Engineer: The target is an SCP2 domain-containing protein from Alphaproteobacteria, and the stretch modelled, possibly one domain of it, is MSLDSITAEIRDKAQSMDANGKTIKIDFQGDGTIFIDGANTPPTVSNDDNDADVTLIISEENFEGLMDGSLNPQMAFMMGKLKIDGDMGLALKLGDLFS
The starting binder is a 91-residue minibinder: MELEELLEKLKNAEDPEEFEILKNEIEEAFEELIEKYEPESEEEREIREFLENAKKFLEALFEEYYKNGGKLTPLIREFIDSVKEFIKELQ

The two are predicted to dock like this:
Amino acid sequence: MSLDSITAEIRDKAQSMDANGKTIKIDFQGDGTIFIDGANTPPTVSNDDNDADVTLIISEENFEGLMDGSLNPQMAFMMGKLKIDGDMGLALKLGDLFS
Amino acid sequence: MELEELLEKLKNAEDPEEFEILKNEIEEAFEELIEKYEPESEEEREIREFLENAKKFLEALFEEYYKNGGKLTPLIREFIDSVKEFIKELQ
């Protein structure tokens, strides 16, 4: 998938997302970012590289696995395929993003 | 006491004091288990990283437990089961 395709899918999922007024960044390790601003209702999604309350660091390939259900988020984290920087408690609440 | 047994007891903890005692014992058990694996061994580095990340994840779940009024959530139970399965495979 392209960054634009992933962003569109995240924007759709964000409609039902509870970001608790926080900001979330997904960092594709040099292939762009997705920034979710939970201060808005519904949360807004952009490709801006802003500071966030939590940053999920993951390859595009592994992120596609999370979205299609082929990669379990908790296992990805424990295996080191998903790295989390910042508010770990917020990251734990994001499990529904990948349902 | 083995980490697997401690995790099972954590799932059945009835009050926050029992949970806190088990939490501390589990953290110590993780550290002891992690130290059994050499950080520079290629084969053991994946196992060590998994255990370190599992410990971090569990510590975040402990914080959520206390924030939610001392309640075990489905997320905490799923995590515990996942770690137990991994520990069984280290045999």
């Amino acid at each position: 998938m392209s960054l634009d395709s992933i962003t569109a899918e995240i924007r759709d999922k964000a409609q039902s997302m509870d970001a608790n007024g926080k900001t979330i960044k997904i960092d594709f390790q040099g292939d762009g970012t997705i920034f979710i601003d939970g201060a808005n209702t519904p949360p807004t999604v952009s490709n801006d590289d802003n500071d966030a309350d939590v940053t999920l660091i993951i390859s595009e390939e592994n992120f596609e696995g999370l979205m299609d259900g082929s990669l379990n988020p908790q296992m990805a984290f424990m295996m080191g395929k998903l790295k989390i920087d910042g508010d770990m408690g917020l990251a734990l609440k994001l499990g529904d993003l990948f349902s | 006491m083995e980490l697997e047994e401690l995790l099972e007891k954590l799932k059945n903890a009835e009050d926050p004091e029992e949970f806190e005692i088990l939490k501390n014992e589990i953290e110590e058990a993780f550290e002891e288990l992690i130290e059994k694996y050499e950080p520079e061994s290629e084969e053991e580095r994946e196992i060590r990283e998994f255990l370190e990340n599992a410990k971090k994840f569990l510590e975040a779940l402990f914080e959520e437990y206390y924030k939610n009024g001392g309640k075990l959530t489905p997320l905490i139970r799923e995590f515990i089961d996942s770690v137990k399965e991994f520990i069984k495979e280290l045999q």
Structures and outcomes alike are computed here; none has been measured.

Engineer: The first trial applies asparagine 53 to methionine to the incumbent, the best design so far, which is still the start. What does Asn53 do there?

Analyst: Asn53 sits on the binder's helix 3. Its side chain hydrogen-bonds to the backbone of target Phe77 and Met78 and rests against both residues. With methionine, the design scores far below the incumbent, so the start stays. The model gives no trustworthy placement for Met53. A likely reason is that methionine is bulkier and a poor hydrogen-bonding partner.

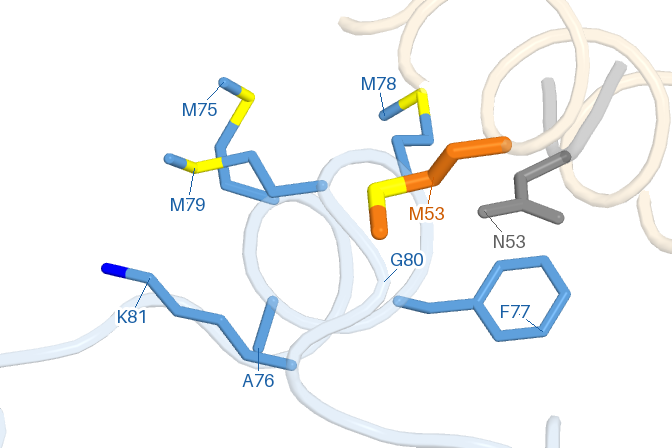
Asparagine 53 to methionine laid onto the earlier design's pose, with the old side chain gray, the new one orange and target residues, including Phe77 and Met78, blue. Throughout, dashed lines are the polar contacts of just the one model drawn; some don't hold up in repeat predictions, and the text doesn't count them.

Engineer: The next trial pairs two helix 3 substitutions, glutamate 49 to tyrosine and alanine 54 to methionine. What is at stake?

Analyst: Glu49 only grazes target Met78, Met79 and Gly80, while Ala54 lies snugly against target Met78. Together the changes are computed to be strongly unfavorable, and the incumbent stands. Neither new side chain gets a dependable position. Both are much larger than the ones they replace, so crowding is a plausible cause, but the trial cannot say which one does the harm.

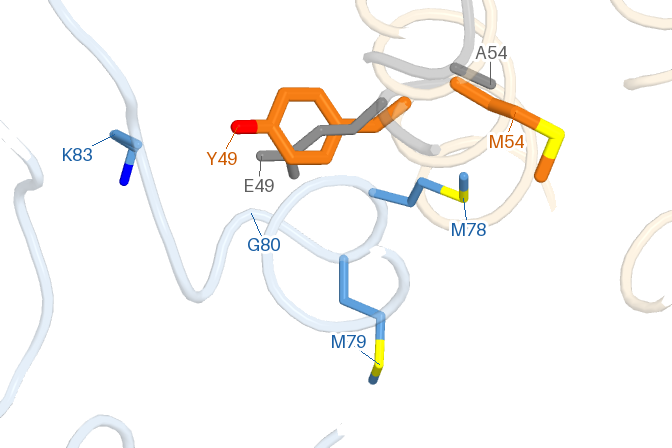
Close-up of glutamate 49 to tyrosine and alanine 54 to methionine, with target Met78, Met79, Gly80 and Lys83.

Engineer: Now phenylalanine 57 to histidine, also on helix 3. One aromatic ring replaces another, but a more polar one. What does the phenylalanine touch?

Analyst: It reaches four target residues: Gln74, Phe77, Met88 and Leu92. The histidine version scores below the incumbent, a plain loss, and is dropped. His57 has no reliable modelled pose. Since the ring is kept in kind, the added polarity in a largely greasy pocket is the likelier problem.

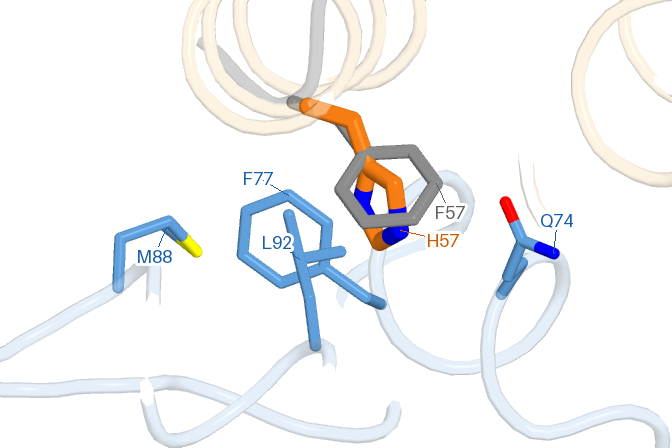
Close-up of phenylalanine 57 to histidine, with target Gln74, Phe77, Met88 and Leu92.

Engineer: The next trial reverses a charge on helix 4, glutamate 85 to lysine. Does Glu85 meet the target?

Analyst: Not steadily, in the model. Even so, the lysine design scores far above the incumbent and replaces it. Lys85 makes no steady target contact either, so the contacts don't explain the gain. The binder is rich in acidic residues, and easing that excess of negative charge is one possibility, no more.

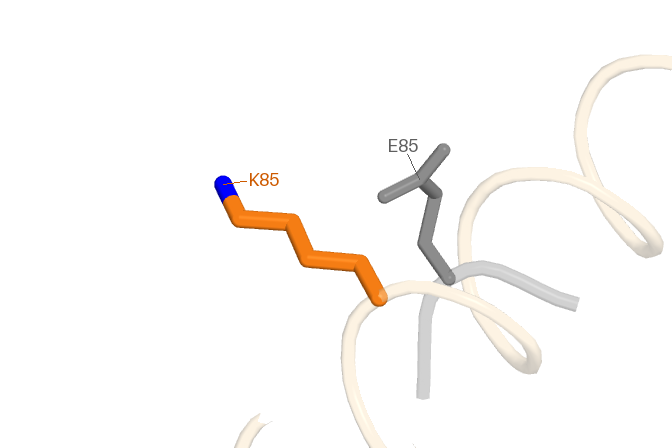
Close-up of glutamate 85 to lysine, where no target residue is close enough to be drawn.

Engineer: With Lys85 carried forward, glutamate 49 to tyrosine returns, this time beside leucine 75 to threonine on helix 4. What do the old residues do now?

Analyst: In this incumbent, Glu49 forms a salt bridge with target Lys83, and Leu75 lightly touches target Gln74 and Leu92. The modelled interface deteriorates badly, and the pair is rejected. Neither replacement is placed with confidence. Tyrosine carries no negative charge to offer Lys83, which may contribute, though threonine's share is unknown.

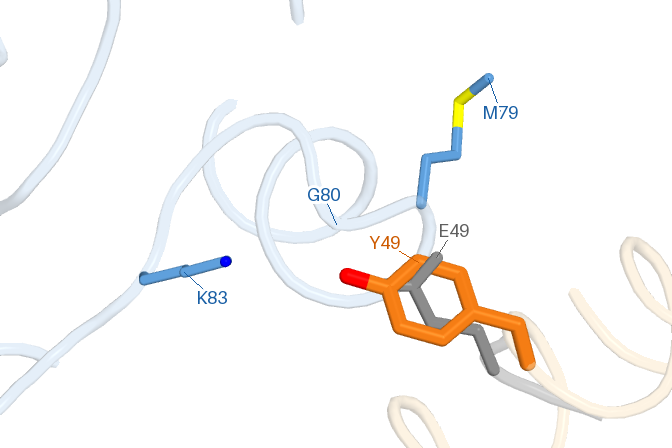
Close-up of glutamate 49 to tyrosine, with target Met79, Gly80 and Lys83.

Engineer: Serine 82 to glutamine, on helix 4, gives a longer polar side chain. What does the serine contribute?

Analyst: Very little: slight contact with target Met75 and Met78. The substitution scores far below the incumbent, which is kept. Yet Gln82 gains a hydrogen bond to target Gln74 and lies against it. Elsewhere, binder Ala60 loses its contact with target Leu92, and the backbone of binder Phe79 loses a hydrogen bond to Gln74. Those losses may outweigh the gain, but the contacts alone don't settle it.

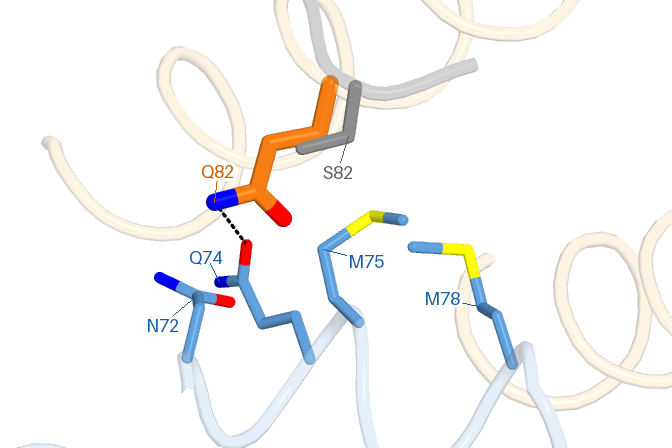
Close-up of serine 82 to glutamine, with target Asn72, Gln74, Met75 and Met78.

Engineer: Position 53 comes up again, now asparagine 53 to arginine. Unlike methionine, arginine can hydrogen-bond well. Is the asparagine's role unchanged?

Analyst: Yes, it still hydrogen-bonds to the backbone of target Phe77 and Met78 and packs against them. The arginine design nevertheless scores far below the incumbent and is set aside. Arg53 keeps both hydrogen bonds, adds one to the backbone of target Met79, and also reaches Gly80. Meanwhile the Glu49 salt bridge with target Lys83 disappears, as does binder Lys56's contact with target Phe77. Hydrogen bonding alone is evidently not enough; arginine's size may disturb its neighbors.

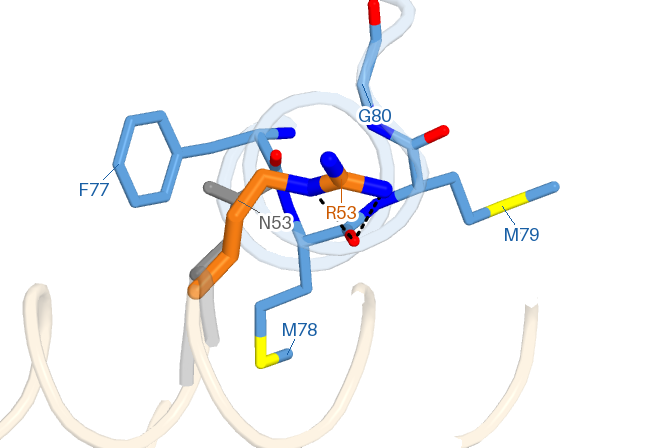
Close-up of asparagine 53 to arginine, with target Phe77, Met78, Met79 and Gly80.

Engineer: What about glutamate 49 to tryptophan, made alone?

Analyst: Glu49 is again the partner of target Lys83 in a salt bridge. Tryptophan there is computed to be highly unfavorable, so the incumbent remains. Trp49 has no credible pose. The simplest inference is that a large, uncharged ring cannot replace an acid facing a lysine.

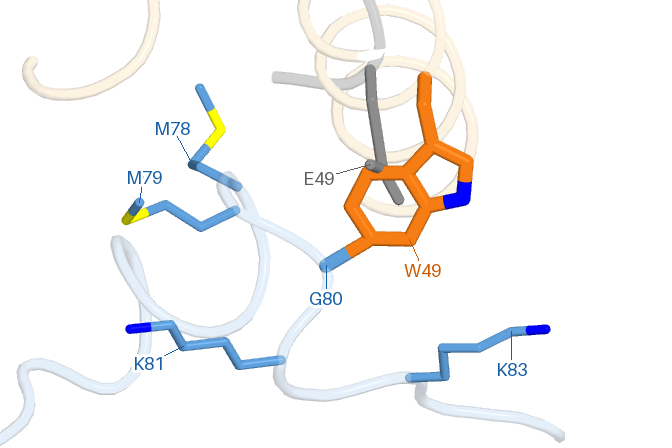
Close-up of glutamate 49 to tryptophan, with target Met78, Met79, Gly80, Lys81 and Lys83.

Engineer: Next are alanine 54 to aspartate and leucine 75 to alanine, together. What would they disturb?

Analyst: Ala54 packs against target Met78, and Leu75 brushes target Gln74 and Leu92. The pair scores far below the incumbent and goes no further. The model is unsure where either new side chain sits. A charged aspartate is a poor match for a methionine, which may explain part of the drop, but the two effects cannot be separated.

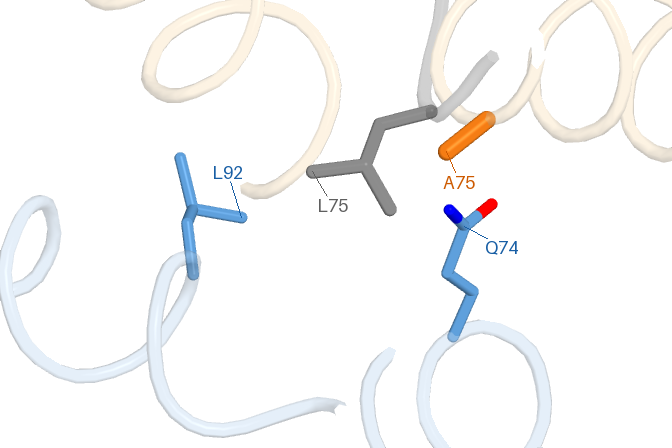
Leucine 75 to alanine laid onto the earlier design's pose, with target Gln74 and Leu92.

Engineer: Two acids now become their neutral amides: glutamate 64 to glutamine on helix 3 and glutamate 78 to glutamine on helix 4. What do the acids touch?

Analyst: Glu64 lies along target Leu92. Glu78 hydrogen-bonds to target Asn72 and packs on target Gln74. The double substitution scores below the incumbent, a plain loss, and is not kept. Gln64 holds its place against Leu92, but Gln78 loses the hydrogen bond and only skims Gln74. That loss may matter, though the negative charge is removed at both sites and neither was tested alone.

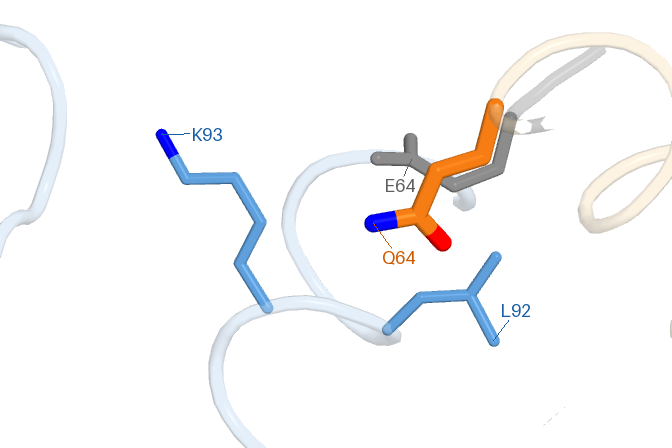
Close-up of glutamate 64 to glutamine, with target Leu92 and Lys93.

Engineer: Alanine 54 to glutamine is made alone. Is alanine still against the same methionine?

Analyst: It is, against target Met78. Glutamine scores far below, and the incumbent holds. No confident position emerges for Gln54. Methionine, aspartate and glutamine are all larger than alanine, so tight space beside Met78 is a reasonable inference, and here no second substitution clouds the result.

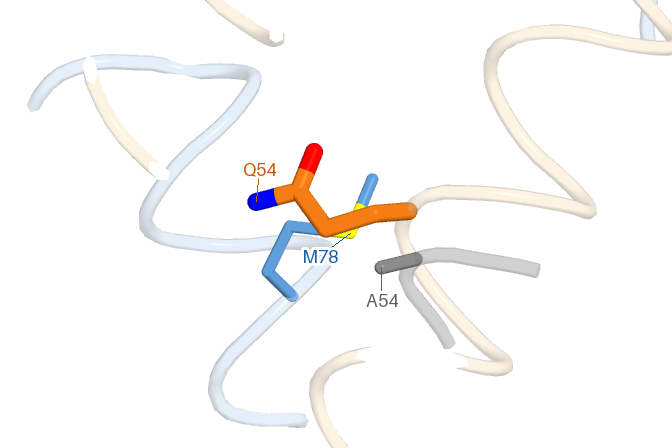
Close-up of alanine 54 to glutamine, with target Met78.

Engineer: Serine 82 to glutamine reappears, joined by phenylalanine 50 to methionine on helix 3. What does Phe50 hold?

Analyst: Phe50 packs against target Met75, Met78 and Met79; Ser82 still only grazes Met75 and Met78. This pair scores above the incumbent, a plain gain, and takes its place. Met50 keeps only Met79, while Gln82 lies against target Gln74. Binder Phe57 gains Met78, and binder Phe79 gains Gln74 and Leu92. The Glu49 salt bridge is lost, so it is not indispensable. Glutamine 82 alone fared far worse on the same incumbent, so its success depends on the company of Met50, which was never tried by itself.

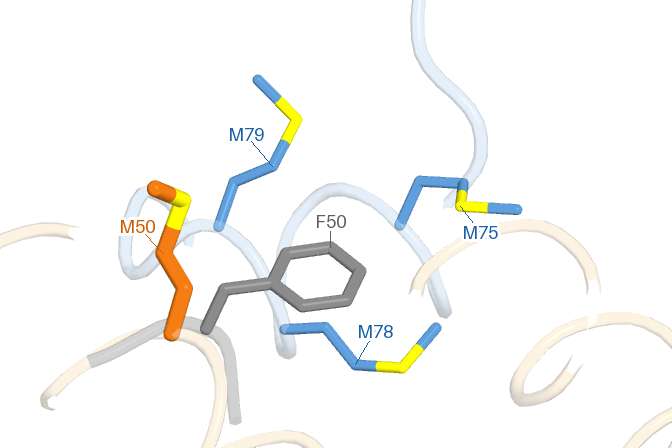
Close-up of phenylalanine 50 to methionine, with target Met75, Met78 and Met79.

Engineer: With both changes carried forward, the next trial combines asparagine 53 to phenylalanine with phenylalanine 79 to glutamine on helix 4. What are the old contacts?

Analyst: Asn53 keeps its hydrogen bonds to the backbone of target Phe77 and Met78, and Phe79 packs on target Gln74 and Leu92. The modelled interface deteriorates sharply, and the incumbent is retained. Neither newcomer is placed reliably. Phenylalanine's side chain cannot hydrogen-bond as asparagine's does, while glutamine puts polarity beside Leu92; either could hurt.

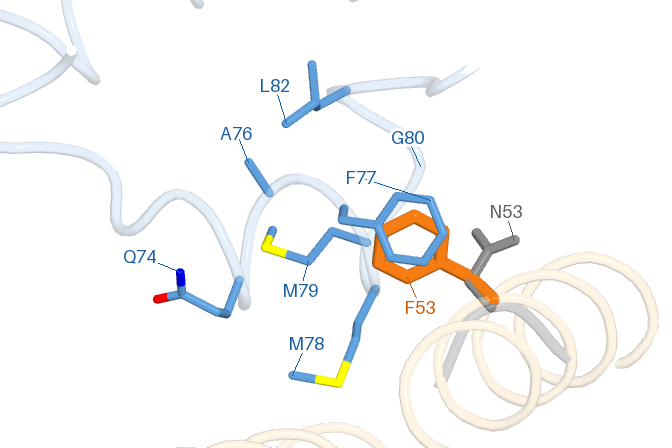
Asparagine 53 to phenylalanine laid onto the earlier design's pose, with target residues including Gln74, Phe77, Met78 and Met79.

Engineer: Position 57 changes again, phenylalanine 57 to leucine, alongside asparagine 12 to valine on helix 1. Does either old residue face the target?

Analyst: Phe57 does, touching target Gln74, Phe77, Met78 and Leu92. Asn12 makes no steady contact. The pair is computed to be favorable, a plain improvement, and becomes the incumbent. Leu57 keeps Gln74, Phe77 and Met78 but gives up Leu92; Val12 still meets nothing on the target. Binder Gln82 gains Met75, and binder Val83 gains Met78. Leucine, unlike histidine, stays nonpolar, which may be why position 57 tolerates it. The credit remains shared with Val12.

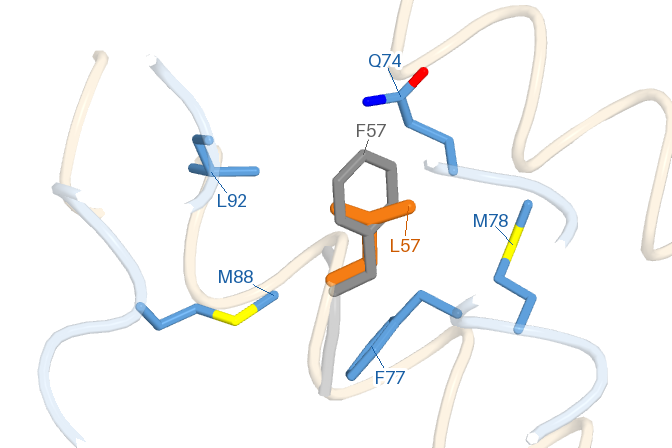
Close-up of phenylalanine 57 to leucine, with target Gln74, Phe77, Met78, Met88 and Leu92.

Engineer: On that new incumbent, helix 4 takes leucine 75 to phenylalanine and phenylalanine 86 to isoleucine. What do they replace?

Analyst: Leu75 now has no steady target contact, whereas Phe86 packs on target Met75, Met78 and Met79. The double change scores far below the incumbent and is discarded. Phe75 does gain contact with target Asp96 and a backbone hydrogen bond to target Gln74. Ile86 keeps Met75 and Met78 but loses Met79, perhaps because it is smaller than phenylalanine. How the blame divides is unclear.

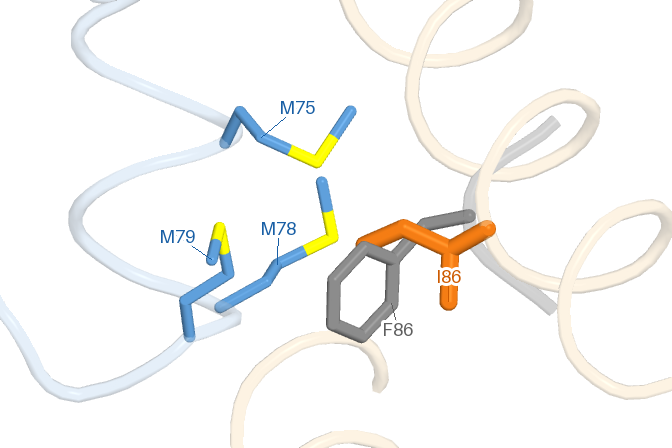
Close-up of phenylalanine 86 to isoleucine, with target Met75, Met78 and Met79.

Engineer: Leucine 75 to phenylalanine is also paired with lysine 88 to arginine, again on helix 4. Is anything lost directly?

Analyst: Neither old residue steadily touches the target. Still, the design scores far below the incumbent, which stays. Phe75 packs against target Pro73, Gln74, Leu92 and Gly95, and its backbone hydrogen-bonds to Gln74; Arg88 adds no contact. In exchange, binder Leu57 loses Met78, Lys56 loses Phe77, and Glu64 loses a salt bridge with target Lys93. The larger ring may gain its own contacts at its neighbors' expense.

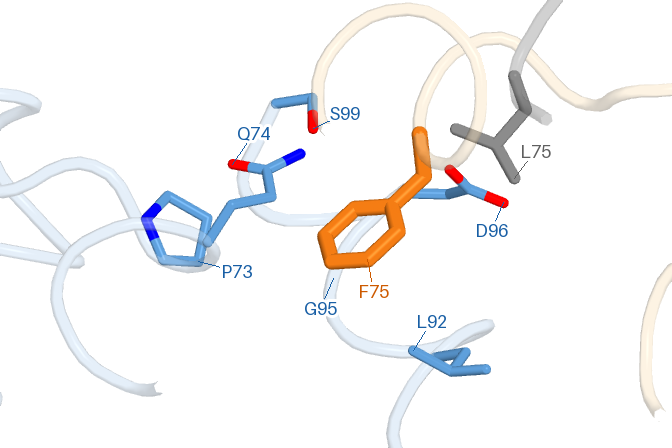
Close-up of leucine 75 to phenylalanine, with target residues including Pro73, Gln74, Leu92 and Gly95.

Engineer: The next pair is asparagine 53 to arginine with leucine 75 to phenylalanine. Has either starting role shifted?

Analyst: No. Asn53 hydrogen-bonds to the backbone of target Phe77 and Met78, and Leu75 is without steady contact. The combination is computed to be deeply unfavorable and is rejected. Arg53 retains the hydrogen bonds but packs only on Phe77, while Phe75 reaches Leu92. The salt bridge between binder Glu64 and target Lys93 is lost again, as is Lys56's contact with Phe77. Two bulkier side chains may be displacing useful neighbors.

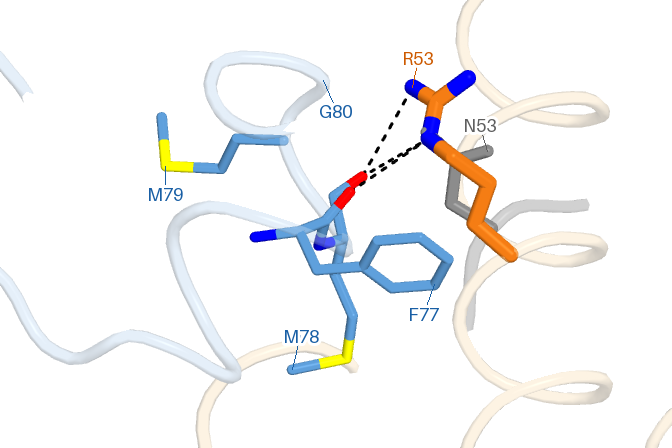
Close-up of asparagine 53 to arginine in the pair with leucine 75 to phenylalanine, with target Phe77, Met78, Met79 and Gly80.

Engineer: Asparagine 53 to arginine is then joined by glutamate 78 to asparagine. Does Glu78 still hold target Asn72?

Analyst: Not in this incumbent, where it has no steady target contact; Asn53 keeps its usual role. The pair scores below the incumbent, a plain loss, and is not carried forward. Arg53 hydrogen-bonds to the backbone of target Phe77, Met78 and Met79 and also touches Gly80, while Asn78 barely meets Gln74. Binder Lys56, Gln82 and Phe86 each lose a contact, with Phe77, Met75 and Met79 respectively. Arginine's bulk again offers a possible reason.

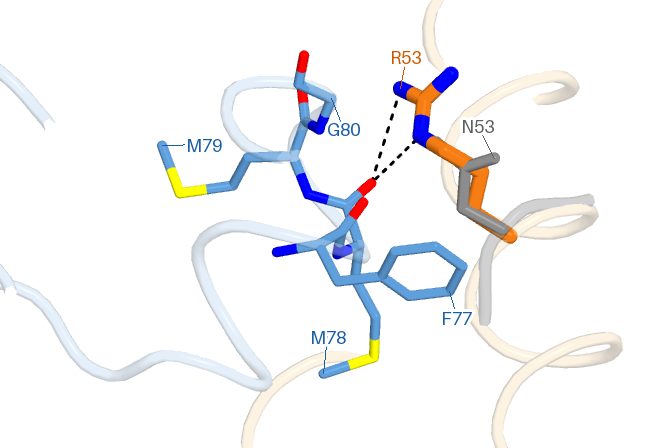
Close-up of asparagine 53 to arginine in the pair with glutamate 78 to asparagine, with target Phe77, Met78, Met79 and Gly80.

Engineer: Which design is best overall, and what does it carry?

Analyst: The incumbent from the leucine 57 and valine 12 trial. It carries Val12, Met50, Leu57, Gln82 and Lys85, scores far above the start, and has a confidently predicted interface. Its sequence is MELEELLEKLKVAEDPEEFEILKNEIEEAFEELIEKYEPESEEEREIREMLENAKKLLEALFEEYYKNGGKLTPLIREFIDQVKKFIKELQ

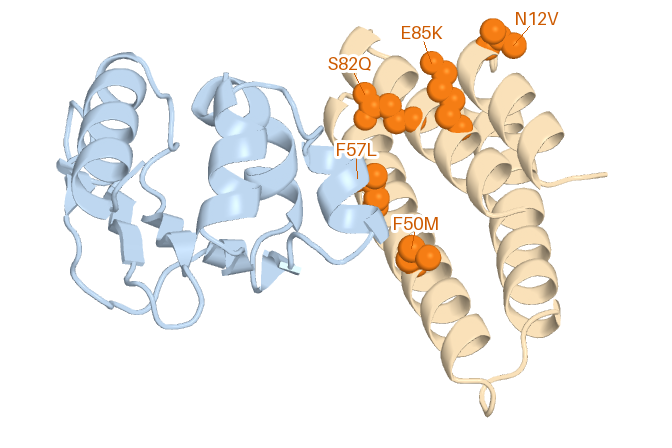
The whole final complex, with the target pale blue, the binder pale orange and the side chains that differ from the start as orange spheres.

Engineer: What, then, does this target want from a binder?

Analyst: The predictions favor two helices, 3 and 4, lying over a methionine-rich surface, with nonpolar side chains doing most of the work. On helix 3, position 53 favors asparagine, compact and able to hydrogen-bond to the backbone of target Phe77 and Met78. Every larger replacement lost, even arginine, which kept those bonds. Position 54 favors small alanine beside Met78; all three larger substitutes fared far worse, one of them alone. Position 57 favors a nonpolar side chain, with leucine accepted in a pair and histidine not. Methionine at position 50 works together with glutamine 82, and that glutamine should not be adopted alone on this evidence.

On helix 4, Phe79 and Phe86 cover target Gln74, Leu92 and the methionines. Keeping them nonpolar and large looks prudent, though each was changed only within a pair. Leucine 75 is also best left alone: threonine, alanine and phenylalanine all came with large losses, but always in company.

For charge, an acid at position 64 can pair with target Lys93, and Glu49 is better kept than replaced by a large aromatic, even though its salt bridge is not essential. Lysine 85 is strongly favored for reasons the contacts don't show. Above all, the predictions warn against judging a substitution by its own new contacts: arginine 53 and phenylalanine 75 both gained some while the interface as a whole got worse.